A site rich in β-strands poses a double chemical problem: backbone groups stripped of water need hydrogen-bond partners, and the side chains between them must fit a mixture of greasy and charged neighbors. Here the site belongs to a peptidase from Paenibacillus sp. Soil787, possibly just one domain of it, and the binder is an 89-residue minibinder. All structures and binding outcomes below are computer predictions, not measurements.

Target sequence: MDYIDITSENPQILYDYPIVCIFGGDPFYLLDEIKKAKVDDILIDIKERGGSIVMGHSSGAAVLGKTIIHANILHPEWNNIGLADFDAIGIIQEIILPHHNRYHGREQTLVDLEMKENIKLTRIEDGHYLVI

Starting binder: VKIHAINLNYLPEEEEEEEEEEEEDFELSEDTNEVFLISSDDPKETLKKLIEELEEDEENKRIARALKLVLKALDGGPGFVYSNYISSP

Structure prediction before any mutation:
Amino acid sequence: MDYIDITSENPQILYDYPIVCIFGGDPFYLLDEIKKAKVDDILIDIKERGGSIVMGHSSGAAVLGKTIIHANILHPEWNNIGLADFDAIGIIQEIILPHHNRYHGREQTLVDLEMKENIKLTRIEDGHYLVI
Amino acid sequence: VKIHAINLNYLPEEEEEEEEEEEEDFELSEDTNEVFLISSDDPKETLKKLIEELEEDEENKRIARALKLVLKALDGGPGFVYSNYISSP
């Protein structure tokens, strides 16, 4: 099996896979569905057991972190479902800002966000990756 | 919402066989617990770069081989949605 639709399939089978990848999309819809299906609990268990890779790409990277509050502050128009709880998967403690290059000329906006929310954004440029 | 889950038993017969790579354990080490965070407009190209960098270190060779299966899946494997869901469409 190459993918699982967690809106209709049992996510418990993820325990049997050595590699789990979350690709990008609407971060608010993505996070909401992950939490409804309790996939966040499963991914944390998988990471803690070892012997597996958890990968996130773009919005999929952002939802692996502590919160996506920054996505809502920067792009409130993307939150079409009206998500109100931005606590994310929390498999890592960093708060991930993918596509940092798209904020050219707006770095002060990011710094002001960090100060106001008392958070630190881990910035990732397109074409780059981090391993944590 | 589709999550991609990849089984290491999907060794491709479509690629040229490397007996040494097949003899290597397809099982990830129990100490493997890294989280990979990727940013890209082109996930295939970024993944290729990551794999090349991992292969420079023998410690990461098993992980690099596992990620090659992800890359092959992105290249049109059955059952994968090859679409770039960028957070800012």
């Amino acid at each position: 099996m190459d993918y699982i639709d967690i809106t209709s399939e049992n996510p418990q089978i993820l325990y049997d896979y050595p590699i789990v990848c979350i690709f990008g999309g609407d971060p608010f819809y993505l996070l909401d569905e992950i939490k409804k299906a309790k996939v966040d609990d499963i991914l944390i268990d998988i990471k803690e057991r070892g012997g597996s890779i958890v990968m996130g790409h773009s919005s999929g990277a952002a939802v692996l972190g502590k919160t996506i509050i920054h996505a809502n502050i920067l792009h409130p128009e993307w939150n079409n479902i009206g998500l109100a709880d931005f606590d994310a998967i929390g498999i890592i403690q960093e708060i991930i800002l993918p596509h940092h290059n798209r904020y050219h000329g707006r770095e002060q906006t990011l710094v002001d966000l960090e100060m106001k929310e008392n958070i630190k954004l881990t910035r990732i440029e397109d074409g780059h990756y981090l391993v944590i | 919402v589709k999550i991609h889950a990849i089984n290491l038993n999907y060794l491709p017969e479509e690629e040229e066989e490397e007996e040494e790579e097949e003899e290597e354990d397809f099982e990830l080490s129990e100490d493997t617990n890294e989280v990979f965070l990727i940013s890209s407009d082109d996930p295939k190209e970024t993944l290729k770069k990551l794999i090349e960098e991992l292969e420079e270190d023998e410690e990461n060779k098993r992980i690099a081989r596992a990620l090659k299966l992800v890359l092959k899946a992105l290249d049109g494997g059955p059952g994968f949605v090859y679409s770039n869901y960028i957070s800012s469409p």

Every substitution is in the binder, and each trial modifies the current lead, initially the starting design, and is compared with it.

Q: Trial 1 is Y85N+S88E. Both are loop positions, Y85 resting on target G24 and S88 on target W78. What is the predicted effect on binding?

A: Neutral. N85 hydrogen-bonds to the backbone of target D26, while E88 finds no lasting partner. Gains and losses may cancel, and the current lead stays.

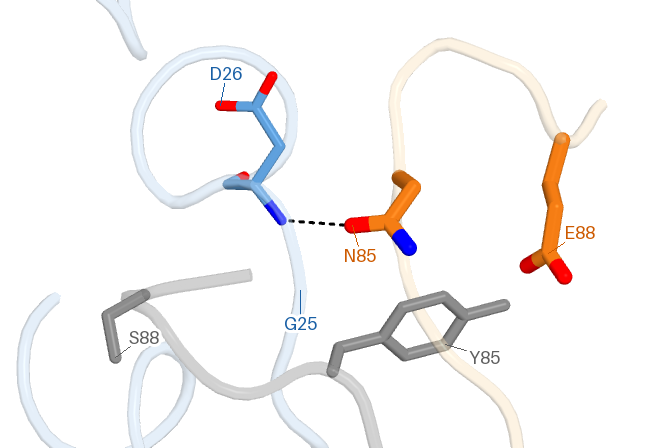
Y85N+S88E near target G25 and D26, with the old binder overlaid on the new pose, old side chains in gray, new ones in orange and target residues in blue. Throughout, dashed lines are the polar contacts of just the one model drawn; the text goes by what most predictions agree on, which may be fewer bonds.

Q: Trial 2 is K2G+S39L+L74N+S88D. K2 lies against target Y3 and D5, L74 against F23, and S88 against W78. In the binder's second strand, S39 touches target P98 and I124 and hydrogen-bonds to H99, D126, G127 and H128. Should this variant hold the target any differently?

A: Yes, it is predicted to lose hold. L39 keeps some packing but gives up the bonds to target H99, D126 and G127, and N74 leaves target F23. Leucine cannot replace a hydroxyl, which may explain part of the loss.

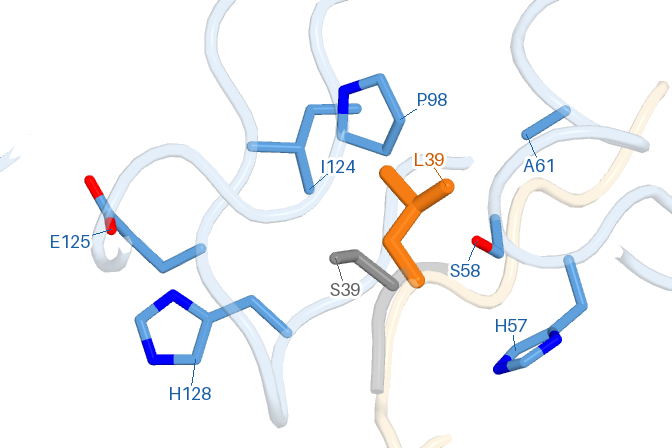
S39L beside target S58, A61, P98, I124 and H128.

Q: Trial 3 is N7E+F80L, both in loops. N7 leans on target Y17, and F80 only grazes target Y3. Does this weaken the modelled interaction?

A: No, it is essentially unaffected. E7 still leans on target Y17, and L80 has no steady contact. These positions seem tolerant, but neither substitution is kept.

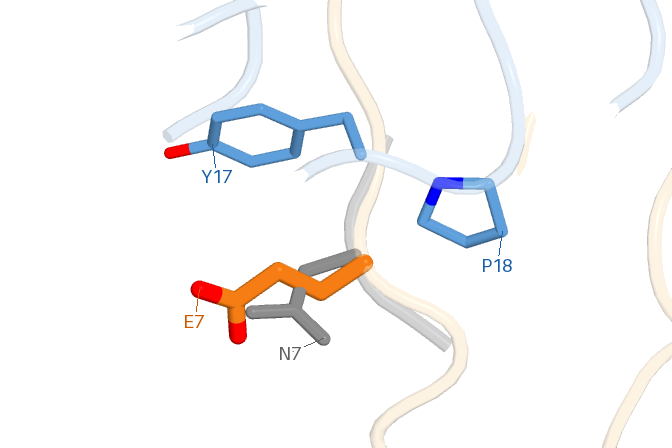
N7E beside target Y17 and P18.

Q: Trial 4 is I38K+E53D. Strand residue I38 packs against target M55 and H57, with backbone bonds to G56 and S58. Helix residue E53 touches and hydrogen-bonds to target Y129. Is binding predicted to be tighter or looser?

A: Looser, and no reliable bound arrangement emerges. Burying lysine's charge could be costly, and the shorter aspartate might not reach its partner, but both ideas are conjecture.

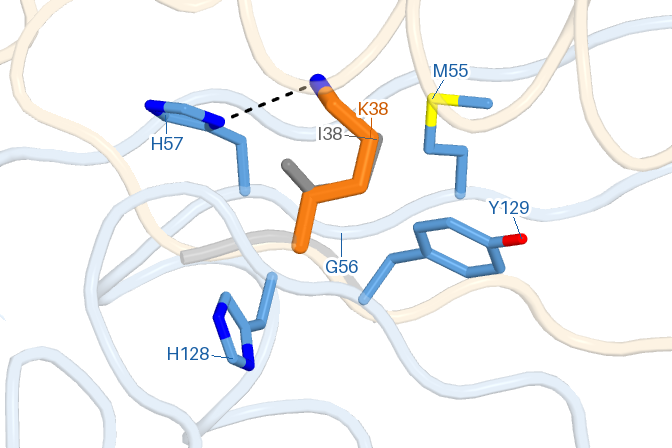
I38K with target M55, G56, H57, H128 and Y129.

Q: Trial 5 is L37G+F80E. Strand residue L37 sits among target A61, L64, I92, I96, L130 and I132, with a backbone bond to L130. F80 brushes target Y3. Is it true that predicted binding would be unaffected?

A: No, it rises, and both substitutions enter the current lead. G37 retains only the backbone bond, and E80 has no stable partner. Binder H4, T32 and V35 gain packing elsewhere, so the chain may settle differently, but the contacts do not really explain why shedding hydrophobic packing is favorable.

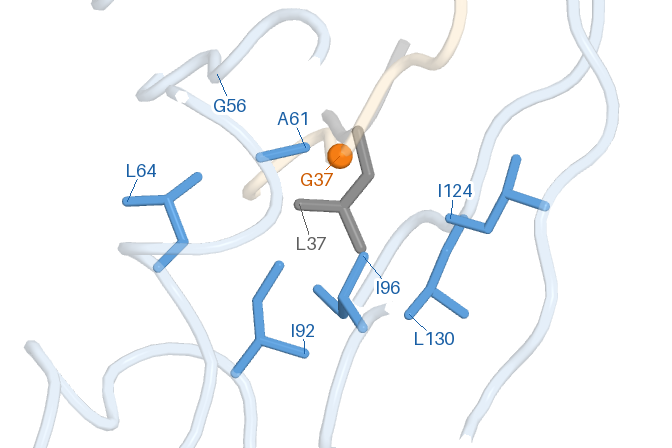
L37G among target A61, L64, I92, I96 and L130.

Q: Trial 6 is K2H+I6V+T32V+I38H. In the first strand, K2 touches target Y3 and D5, and I6 touches M1 and I19. T32 pairs its backbone with target G51 and S52, while I38 packs on target H57 and Y129. What is the expected effect on binding?

A: Strongly negative, with no trustworthy pose. Another polar replacement for I38 is a suspect, though the other substitutions could contribute.

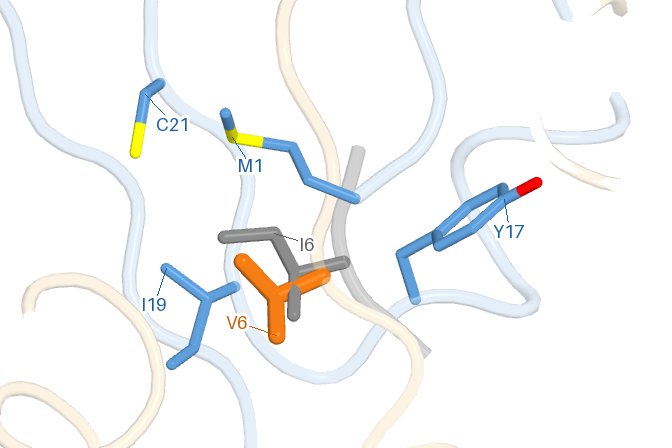
I6V with target M1, Y17, I19 and C21.

Q: Trial 7 is I6M+L28Y+L47I+Y85L. I6 touches target M1 and I19, and loop residue L28 nestles against target P18, G51, S52 and I53. L47 skims target M55, and Y85 now rests on target F23. Does the modelled grip change?

A: Yes, it slackens. M6 and I47 behave like their predecessors, but Y28 merely grazes target G51, and L85 scarcely reaches target F23. Binder E30 also loses its backbone bond to target G51. Tyrosine may fit leucine's niche poorly.

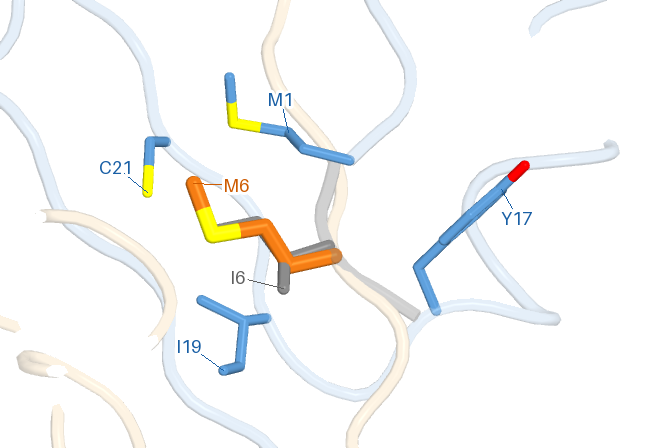
I6M beside target M1, Y17, I19 and C21.

Q: Trial 8 is L28T+N33E+E34S+S39G. L28 occupies its niche by target I53, N33 meets target K47, and E34 touches target V131 and bonds to the V54 backbone. S39 hydrogen-bonds to target H99, I124 and D126, among others. Does this weaken the predicted interaction?

A: Yes, severely, and the binder cannot be placed with confidence. Removing both a hydrophobic contact and the serine hydroxyl could be responsible.

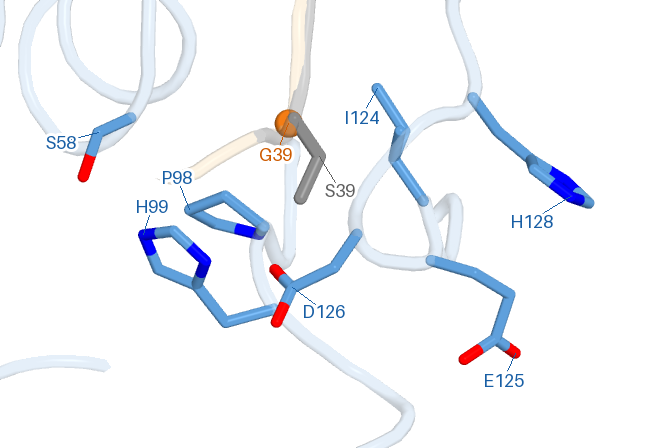
S39G with target P98, H99, I124, D126 and H128.

Q: Trial 9 is F36V+D41Y. Strand residue F36 covers target I53, M55, Y129 and V131. Loop residue D41 forms a salt bridge with target R102 but lies near the like-charged D126. Tighter or looser in the prediction?

A: Looser. V36 keeps its backbone bonds but no longer reaches target I53 or Y129, and Y41 hardly meets either charged residue. Lost packing and the lost salt bridge probably outweigh any relief from repulsion.

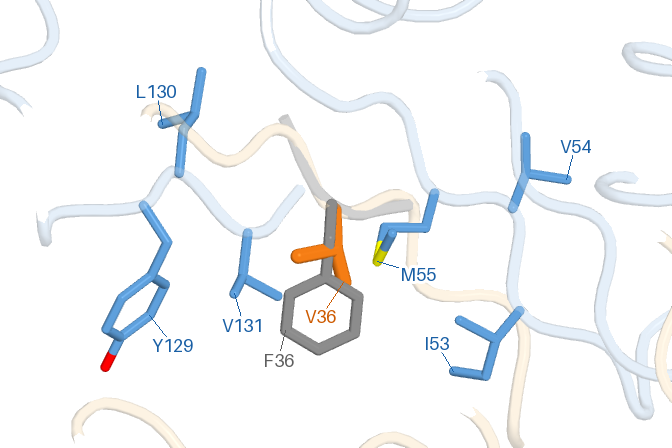
F36V beside target I53, M55, Y129 and V131.

Q: Trial 10 is A5F+I6D, both in the first strand. A5 touches target Y17 and I6 touches target M1 and I19, with backbone bonds to D2 and I19 respectively. Would predicted binding stay the same?

A: No, it drops. F5 spreads across target D2, Y3, I4, L14, Y17 and V20, whereas D6 keeps only its backbone bond. A carboxylate likely suits that greasy spot badly, and the ring may crowd its neighbors.

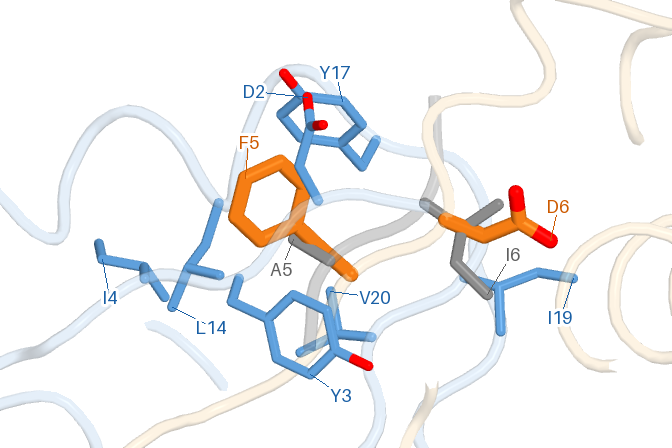
A5F+I6D among target D2, Y3, I4, L14, Y17, I19 and V20.

Q: Trial 11 is I3F+S40V. Strand residue I3 packs against target I6 and L14, and loop residue S40 bonds through its backbone to target S58. What is the computed effect on binding?

A: Sharply negative, leaving no credible pose. Extra bulk at either position might obstruct strand pairing, but the two cannot be separated.

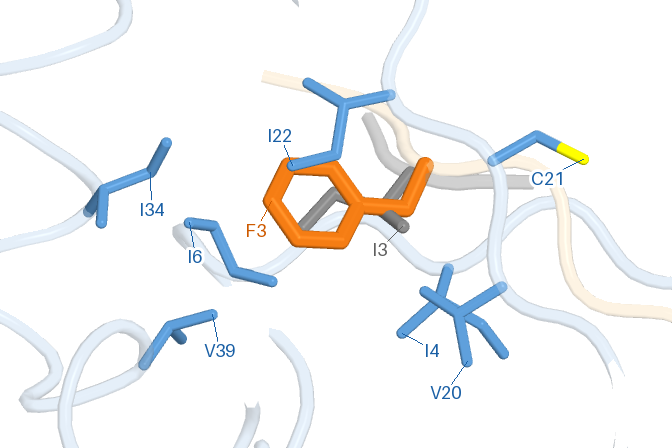
I3F with target I4, I6, V20, I34 and V39.

Q: Trial 12 is K2L+I38R. K2 lies along target Y3 and D5, and I38 sits against target H57 and Y129. Is the binder expected to hold on any differently?

A: Yes, far more weakly, and its placement is uncertain. Lysine, histidine and arginine at binder position 38 have all accompanied this result, suggesting a need for a nonpolar side chain, though none was tried alone.

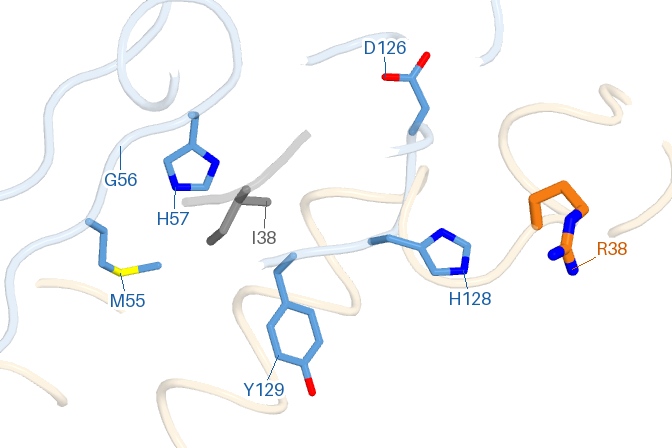
I38R, overlaid on the earlier design's pose, with target M55, H57, D126 and Y129.

Q: Trial 13 is A5F+L50F. A5 touches target Y17, and L50, in the first helix, rests on target Y129. Does the modelled interaction weaken?

A: Yes, greatly. F5 again spreads out, reaching target I13 and L14, and F50 adds target V131. Yet binder K2, E34 and V35 lose packing. The rings may displace their neighbors, so more contact need not mean a better fit.

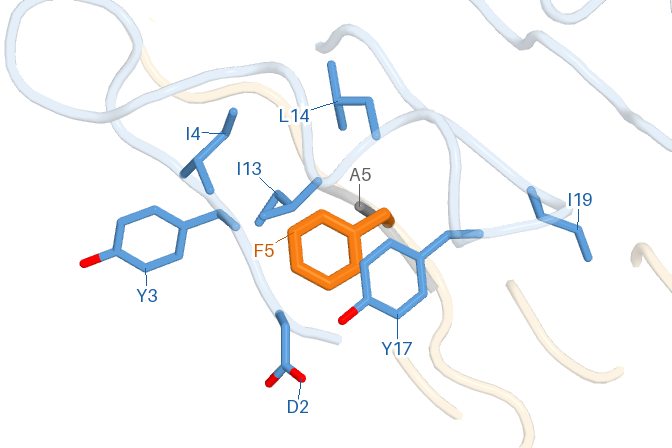
A5F among target D2, Y3, I13, L14 and Y17.

Q: Trial 14 is S40G+P89Y. S40 has its backbone bond to target S58, and the binder's terminal P89 touches target W78. Should binding be tighter or looser?

A: Tighter, by prediction, and this becomes the current lead. The G40 backbone bonds to target H57 and D126. Y89 packs among target S58, S59, H75, W78, L97, P98 and H99 and hydrogen-bonds to Y103. Tyrosine seems suited to this partly aromatic, partly polar pocket, while glycine may ease the turn after the strand. Either could drive the gain.

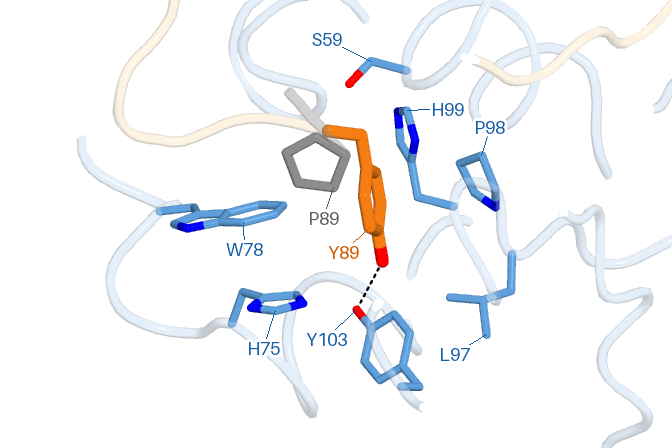
P89Y among target H75, W78, L97, P98, H99 and Y103.

Q: Trial 15 is G37M+S88D. G37 has only its backbone bond to target L130, and S88 now touches target G25. Is it true that computed binding would be unchanged?

A: No, it falls. M37 reaches target A61, I92, I96, L130 and I132, and D88 stays on target G25. Binder N33 and E34 lose backbone bonds. Aspartate might be repelled by nearby target D26, but the contacts leave the cause open.

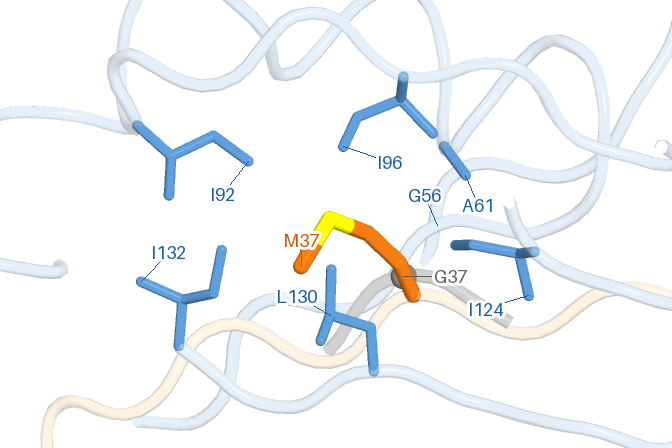
G37M among target A61, I92, I96, L130 and I132.

Q: Trial 16 is L28A+I63F. L28 packs against target G51, S52 and I53, and I63, in the second helix, just reaches I53. What is the predicted effect?

A: Heavily negative. F63 settles on target I53, but A28 loses steady contact and binder E30 loses its bond to target G51. Together with the tyrosine and threonine variants, this suggests that leucine helps seat the loop.

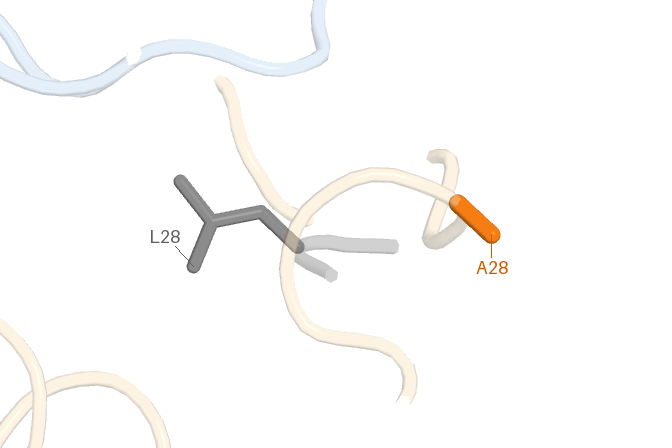
L28A, with the old binder overlaid on the new pose and no target residue near enough to draw.

Q: Trial 17 is E34D+S88T, both in loops. E34 touches target V131 and bonds to the V54 backbone, and S88 touches target G25. Does the predicted hold change?

A: Yes, it loosens. D34 keeps the same contacts, and T88 gains hydrogen bonds to target G25 and R102. Binder Y89 slips off target S58, but the contacts offer no clear explanation.

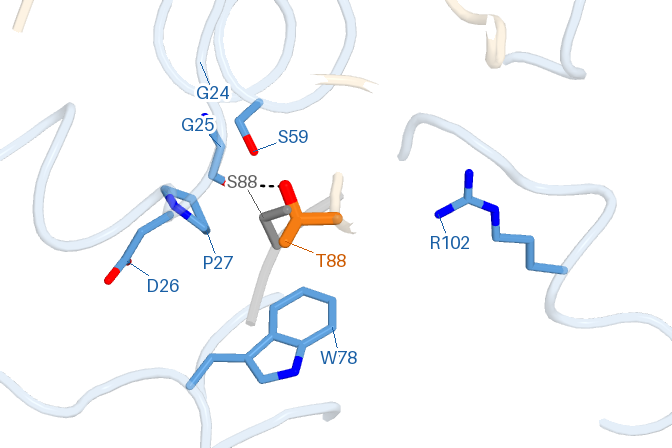
S88T near target G25, D26, W78 and R102.

Q: Trial 18 is I38L+A66F+V70Y+P78L. I38 packs on target M55, H57 and Y129. In the second helix, A66 grazes target I19 and I53, and V70 touches C21. Loop residue P78 meets target Y3. Is the interaction expected to weaken?

A: Yes, by a wide margin. L38 loses target Y129, while F66 reaches P18, Y70 spreads from M1 to M55, and L78 adds M1. Binder Y89 loses target S58 and H75. The added bulk may shift the binder, or position 38 may need isoleucine's particular shape.

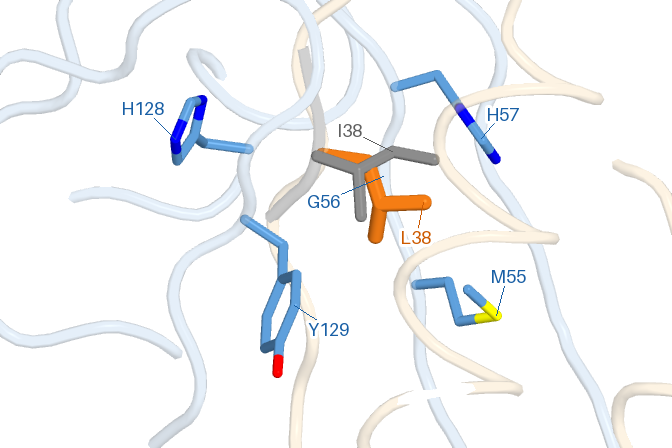
I38L beside target M55, G56, H57 and Y129.

Q: Trial 19 is H4M+G37M+L54F+I86F. Strand residue H4 touches target M1, Y3 and F23, and G37 bonds to the target L130 backbone. L54 in the first helix and I86 in a loop have no regular partners. Tighter or looser, as modelled?

A: Tighter, making this the current lead. M4 packs on target Y3, C21 and F23, F54 reaches target V131, and F86 only brushes target D26. Added nonpolar contact plausibly helps. M37 makes the same contacts as in trial 15, with the opposite outcome, so it cannot be credited alone.

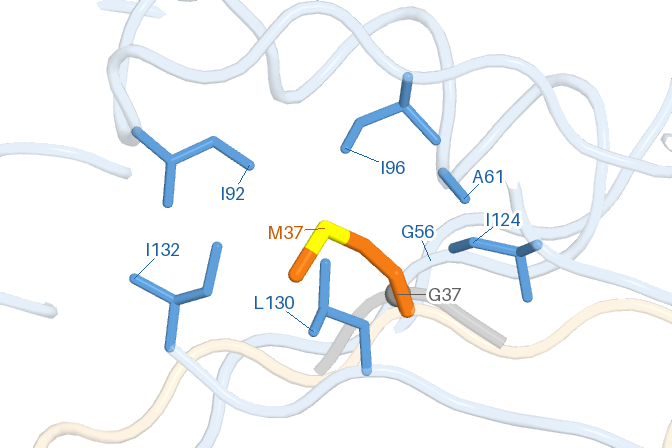
G37M surrounded by target A61, I92, I96, L130 and I132.

The trial 19 design is the best overall, predicted to bind far better than the start and with a confidently modelled interface. It carries H4M+L37M+S40G+L54F+F80E+I86F+P89Y.

Final binder: VKIMAINLNYLPEEEEEEEEEEEEDFELSEDTNEVFMISGDDPKETLKKLIEEFEEDEENKRIARALKLVLKALDGGPGEVYSNYFSSY

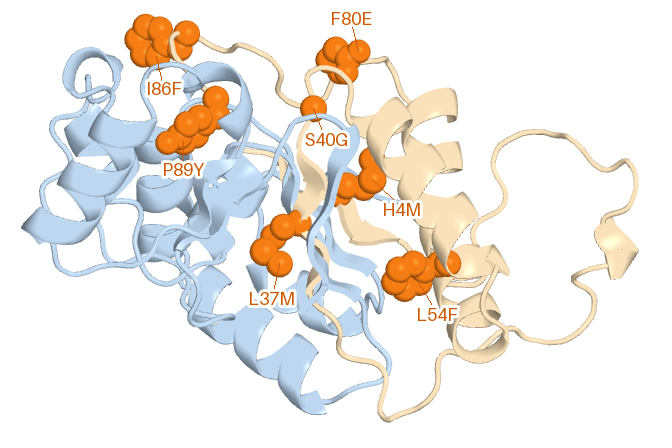
The final complex, with the target in pale blue, the binder in pale orange and side chains that differ from the start as orange spheres.

The predictions favor a binder that pairs its backbone with the target's strands: residues 1 to 6 along target D2 to I6 and I19 to C21, and residues 35 to 39 between target V54 to S58 and G127 to I132. Since substitutions always came in groups, the side-chain preferences are inferences. On the binder they point to aliphatic I3, I6, L28 and I38, a small A5, aromatic F36, the hydroxyl of S39, and D41 facing target R102. Glycine at 40 and tyrosine at 89, beside target W78, are favored together, as is the set M4, M37, F54 and F86. Position 37 also accepts glycine, and positions 7 and 80 appear forgiving.

The predictions disfavor polar or charged side chains at binder positions 6 and 38, losing the leucine at 28 or the serine at 39, and placing large rings at 3, 5, 50, 66 or 70.